Mutating a nanobody against a PRP5/DDX46/KHDC4 KH domain

The surface this nanobody covered was a helix, a neighbouring stretch of β-sheet and the loops beside them, on the ATP-dependent RNA helicase PRP5/DDX46/KHDC4 KH domain-containing protein. All structures here, and every gain, loss or tie, were computed rather than measured.

Target sequence: MGEHYEGELEINDFPLNARWKVTHKETLGPISEWTGAAITTRGQFFPSGKVPGPGDRKLYLFIQGPTEQSVNRAKAELKRVLEDITNPN

Starting nanobody: QVQLQESGGGLVQAGGSLRLSCAASGTIGIVLNMGWYRQAPGKERELVAGITRRGRTRYADSVKGRFTISRDNAKNTVYLQMNSLKPEDTAVYYCAVVVLLDTPLGDQYFYWGQGTQVTVSS

In silico complex, binder last:
């Protein structure tokens, strides 16, 4: 009977290429291997001007891990990937 | 659905050895990461050792040189050989895995065991 930790990262409002990148196994596999956290895509995409109906949620990543550090590291790495794609400069 | 079966815990005198095993069964997919974590009374759970699909290992500083993690991919089993045990190693040890299901999106799922008690007496 152990505890686990959870985190969420909303990704709905990022550009399509950023959302695509962070939902595919080429990105998620290394992050999971590095952090020990598991990452699942949840919700659905809502374009600008549309709102979720009852019981629906905007697209997000659900993160689970055995320690708080595992989840926080995975979330930070996912944020870095999103920022790199959205603001390449 | 993945089930984890832990074994090998128990009571041992300081300086002794134990070998923990954890077998994963069920609808597994690809096991990306397997690891051992521990939690002593009044402390936060901490990583003890982890091993990737390709066999790269990582260890907590407090166990380096004394503990060895290994995995048998054919059996989806992870082991922790614990040598030179100290009273400070007393804790509940948890096996944890991350699996990748064979889906287009590559969804990952986290599973872990109920834990096994390791007690090291002086």

Numbering runs sequentially along each chain, without an antibody scheme. Every mutation was in the nanobody, and each round was compared with the parent, meaning the best design up to that point.

Round 1. L100P, L105G and D107E were predicted to make binding weaker. In CDR3, L100 had rested against target K25, L105 had grazed target T23 to K25, and D107 had touched target T40. The variant could not be placed reliably. Proline and glycine both alter backbone preferences, so the loop may have changed shape.

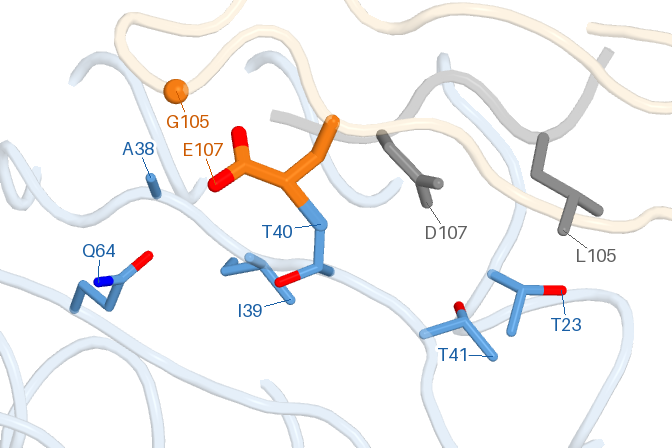
D107E and L105G with target T23, T40 and T41, showing old side chains in gray, new ones in orange and target residues in blue. The close-ups each come from a single predicted structure, whose polar contacts are dashed; a bond that most other predictions lack is treated as absent in the text.

Round 2. Relative to the parent, Q108F was predicted to bind worse. This CDR3 glutamine had packed against target L28, A38 and I39 and hydrogen-bonded to the backbone of L28 and I39, while its own backbone bonded to I39 and T40. No dependable binding mode remained. Phenylalanine's side chain cannot hydrogen-bond, and its ring may have fitted poorly between helix and strand.

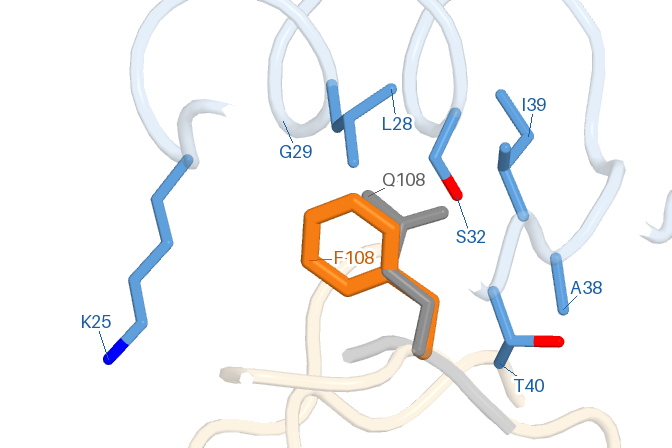
Q108F with target L28, S32, A38 and I39.

Round 3. Once L105S, D107S and Q108Y were made, the modelled interaction was undermined. The serines shortened side chains near target K25 and T40, and the complex became uncertain. Another ring at 108 was the natural suspect, though it was not tested alone here.

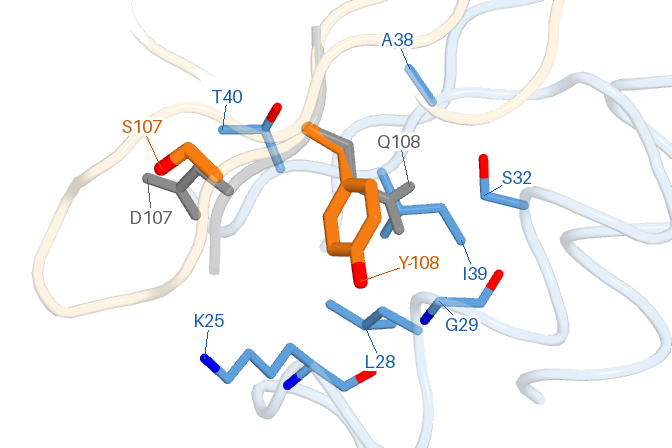
Q108Y and D107S laid onto the parent's pose, with target L28, I39 and T40.

Round 4. R58K, L105W and F110V were expected to weaken binding. R58 in CDR2 had hydrogen-bonded to the backbone of target W34, and F110 in CDR3 had covered target H4 and Q64 to P66. Valine offered less surface for that patch, but without a trustworthy pose no single mutation could be blamed.

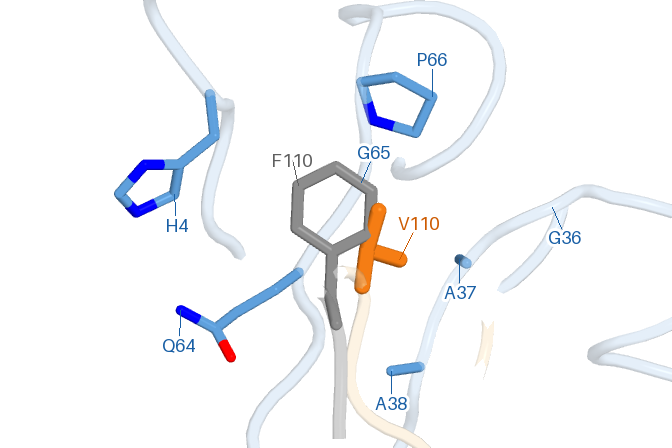
F110V laid onto the parent's pose, with target H4, Q64, G65 and P66.

Round 5. D107E alone was predicted to bind better, and it became the parent. Aspartate had touched target T40, whereas the longer glutamate made no lasting contact, and the backbone bond between nanobody Q108 and target I39 was lost. However, nanobody L32 now packed against target E33, and nanobody N33 and V98 against target G36. The benefit seemed indirect, perhaps a reseating of the loops.

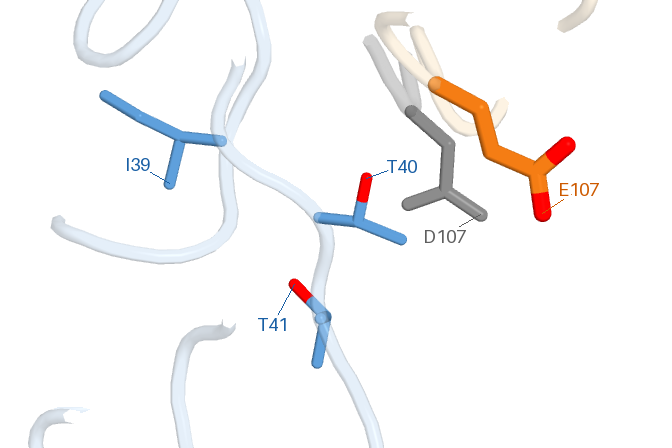
D107E with target I39, T40 and T41.

Round 6. With N33F, R58H and V98N, the predicted interaction was badly undermined. N33 in CDR1 and R58 had hydrogen-bonded to the backbone of target E33 and W34 respectively, and V98 in CDR3 had lain on target G36 to A38. No convincing complex emerged. Plausibly, a lost hydrogen bond at 33 and a polar amide on that glycine and alanine patch both hurt.

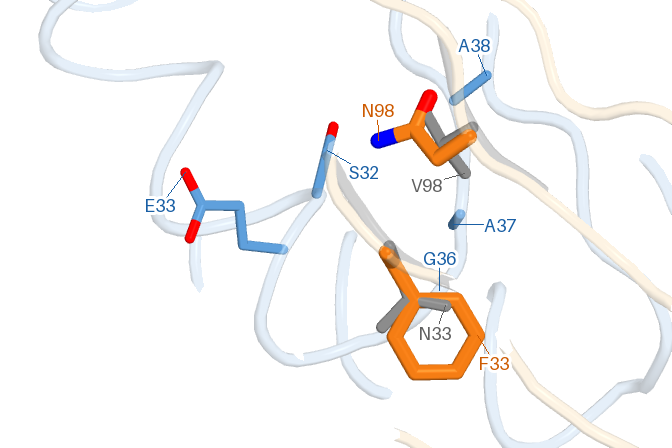
V98N and N33F laid onto the parent's pose, with target E33, G36, A37 and A38.

Round 7. On this prediction, V98L would make binding far weaker. Valine's packing on target G36 to A38 gave way to an unresolved pose. Leucine is also hydrophobic but reaches farther, so it may not have fitted as this parent sat on the target.

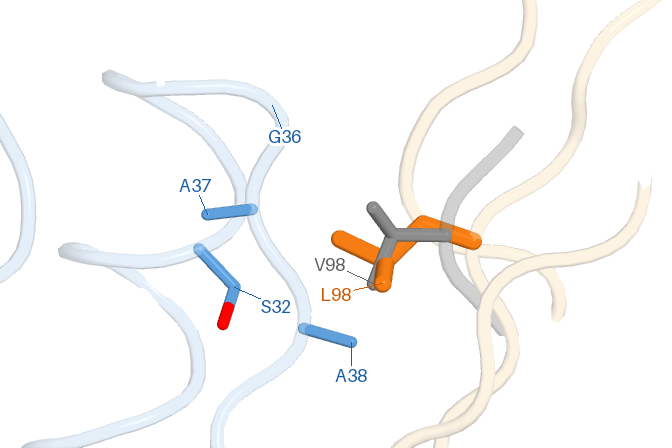
V98L with target S32, G36, A37 and A38.

Round 8. The variant with N33Y, V98E, T103Q and G106E was expected to bind much worse than the parent. In CDR3, T103 and G106 had only brushed target K25. The larger risks looked to be a ring replacing the asparagine against target E33 and a charge buried against target G36 to A38, but the placement was too uncertain to confirm either.

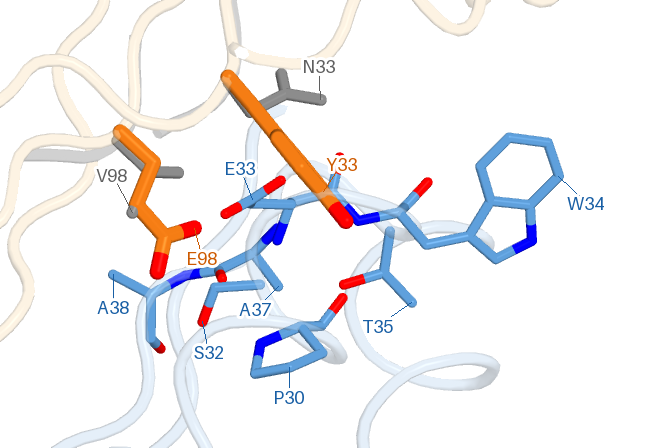
V98E and N33Y laid onto the parent's pose, with target E33, A37 and A38.

Round 9. After T52S, the modelled interaction was about the same, and the parent stayed. Both threonine and serine at this CDR2 position packed against target E33, suggesting that the methyl group added little.

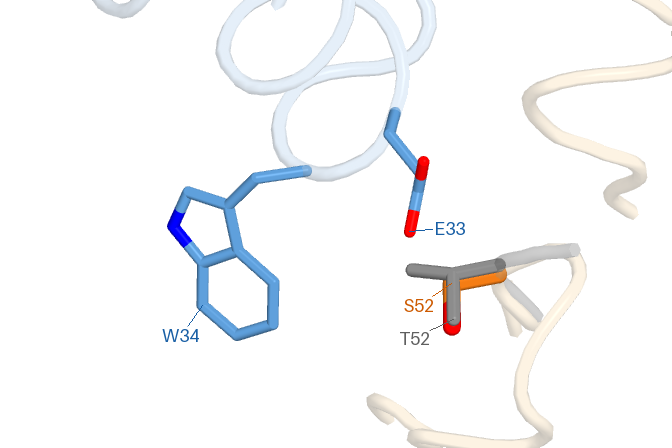
T52S with target E33 and W34.

Round 10. R58L, V98W and F110S were predicted to weaken binding greatly. They removed the arginine bonded to target W34, put a bulky indole against target G36 to A38, and took away the ring covering target H4, G65 and P66. No credible pose was found. Crowding and lost packing could both have contributed.

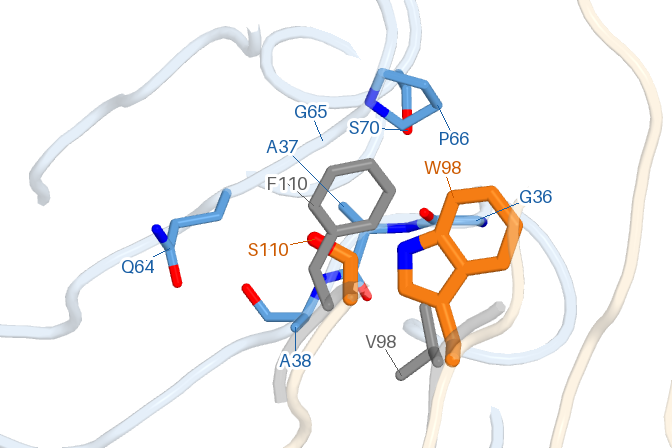
V98W and F110S laid onto the parent's pose, with target G36, A38, G65 and P66.

Round 11. Compared with the parent, the variant with P104I, Y109L and F110M was computed to bind far worse. Within CDR3, P104 had made no consistent contact and Y109 had only skimmed target A38, so F110 was the main contact residue changed. The variant's position was unclear. Flexible methionine may have replaced the ring poorly, or the loop may have needed proline's rigidity.

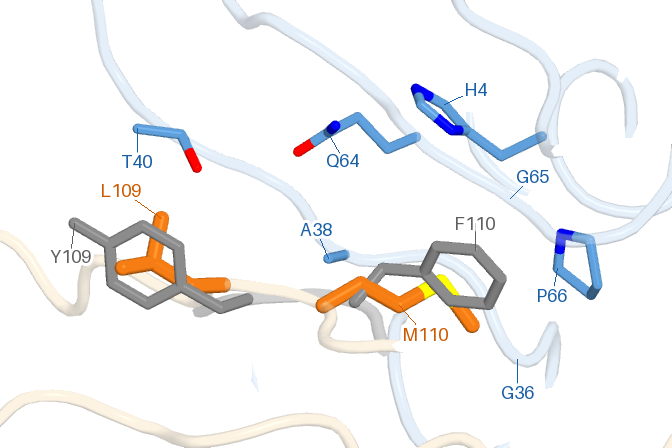
F110M and Y109L with target H4, A38, G65 and P66.

Round 12. Once R56Q, G106F, Q108T and Y109K were made, the predicted interaction was strengthened, and this became the parent. F106 packed against target K25, which glycine had only brushed; an aromatic ring suits lysine's long hydrocarbon stem. T108 gave up glutamine's bond to target L28, kept hydrogen bonds to target S32 and I39, and restored backbone pairing with I39. Q56 in CDR2 lost arginine's contact with target W34, and K109 remained marginal. Nanobody V98 shifted off target A37 and A38 toward S32, while the backbone of nanobody R53 bonded to target E33. The credit belonged to the set.

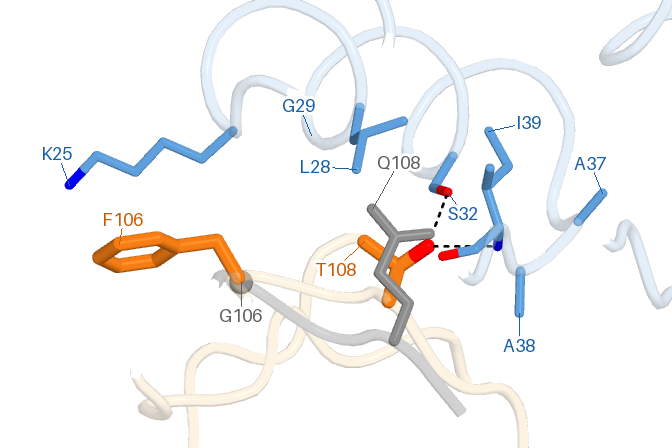
Q108T and G106F with target K25, L28, S32 and I39.

Round 13. R58K was computed to make binding essentially no different, so it was not kept. Arginine had packed on target W34, close to the like-charged target R73. Lysine kept that packing and bonded to W34's backbone, while nanobody F110 lost contact with target A38. These small changes may have cancelled.

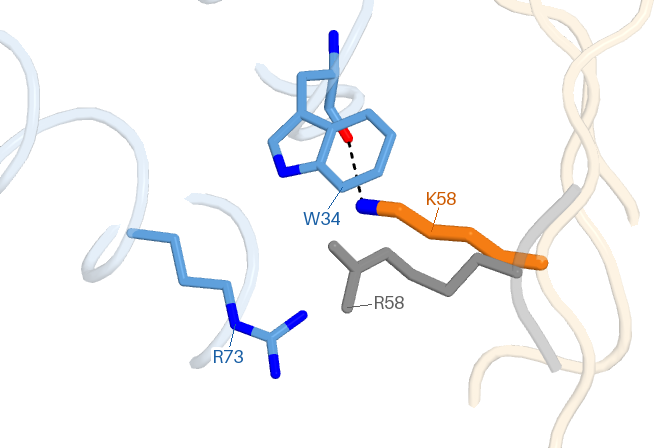
R58K with target W34 and R73.

Round 14. The variant with Q56R, V98I, F106G and K109I was predicted to bind about as well as the parent, which stayed. I98 covered target G36 to A38 instead of S32 and G36. G106 traded the ring's packing on target K25 for a backbone hydrogen bond with target T23. Positions 56 and 109 stayed peripheral, and nanobody F110 came off target H4 and A38. Evidently F106 was dispensable in this combination.

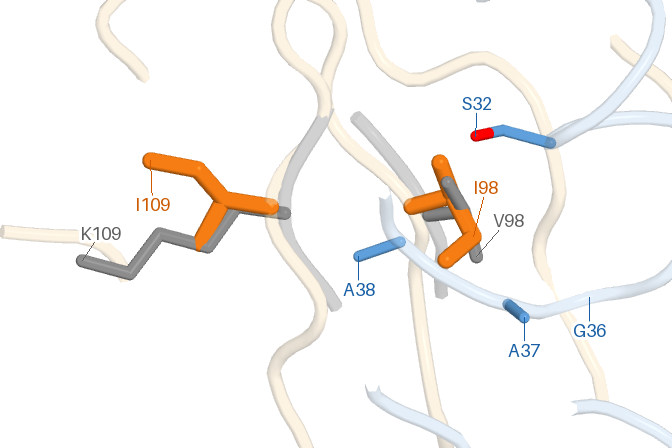
V98I and K109I with target S32, G36, A37 and A38.

Round 15. With R58K, V98L and L105P, the modelled interaction was greatly strengthened, giving a new parent. L98 spanned target S32 and G36 to A38, where valine had reached only S32 and G36. Neither K58 nor P105 held a steady contact, but nanobody R53 gained a salt bridge to target E33, and nanobody L100 packed on target K25. R58K alone had been neutral in this parent, which pointed to L98, P105 or the combination. Leucine had fared badly in round 7, so the changes of round 12 or a proline-stiffened loop may have made room for it.

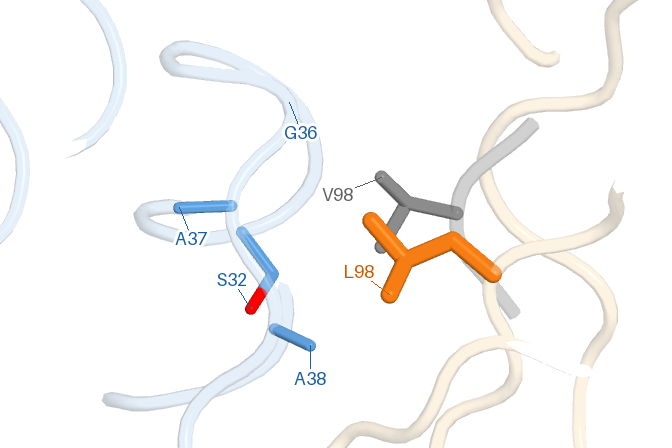
V98L with target S32, G36, A37 and A38.

Round 16. L100I, F106Y and F110I were predicted to make binding weaker. Locally, little changed: I100 kept target K25 and added L28, Y106 kept target H24 and K25, and I110 kept target A38. However, nanobody R53 lost its salt bridge, backbone bond and packing with target E33. That loss may explain the decline, although the contacts did not show which mutation caused it.

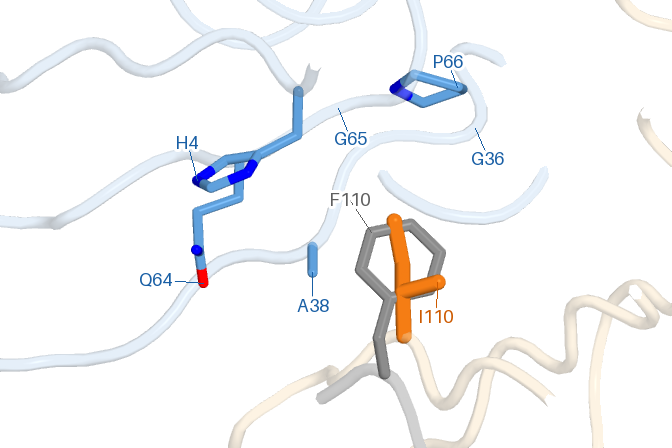
F110I with target H4, A38, G65 and P66.

The best design came from round 15 and carried R56Q, R58K, V98L, L105P, G106F, D107E, Q108T and Y109K. It had a confidently modelled interface and was predicted to bind far better than the start.

Final nanobody: QVQLQESGGGLVQAGGSLRLSCAASGTIGIVLNMGWYRQAPGKERELVAGITRRGQTKYADSVKGRFTISRDNAKNTVYLQMNSLKPEDTAVYYCAVLVLLDTPPFETKFYWGQGTQVTVSS

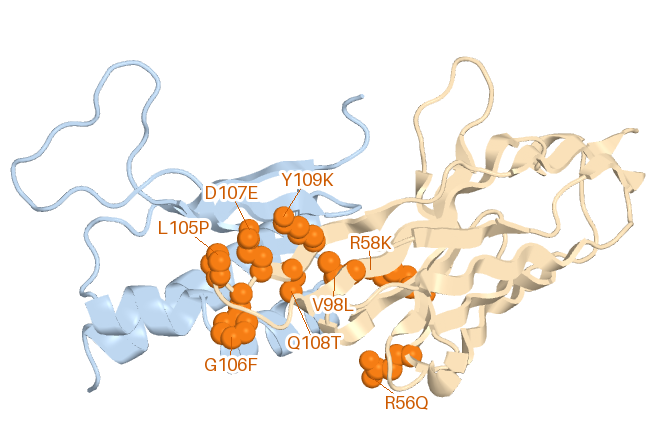
The final complex, with the target pale blue, the nanobody pale orange and side chains that differ from the start as orange spheres.

The predictions favored a nanobody that held both the helix and the adjacent strand. Between them, position 108 suited a polar hydrogen-bonding side chain, finally threonine, which engaged target S32 and I39. Position 98 suited an aliphatic residue over target S32 and G36 to A38, with the best size depending on the rest of the design. On the helix, nanobody N33, T52 and R53 surrounded target E33, supplying hydrogen bonds, packing and a positive charge, while hydrophobic L100 and F106 covered target K25. Along the strand, nanobody E107 and K109 ended up against target T40, and F110 against A38.

The predictions argued against aromatic rings at nanobody position 108. Rings at 33, polar or very large residues at 98, and replacements of F110 also accompanied weaker predicted binding, though always alongside other mutations. Serine at 52 and lysine at 58 were tolerated. Above all, the predictions favored judging a mutation in its current background and checking that contacts elsewhere, especially with target E33, survived.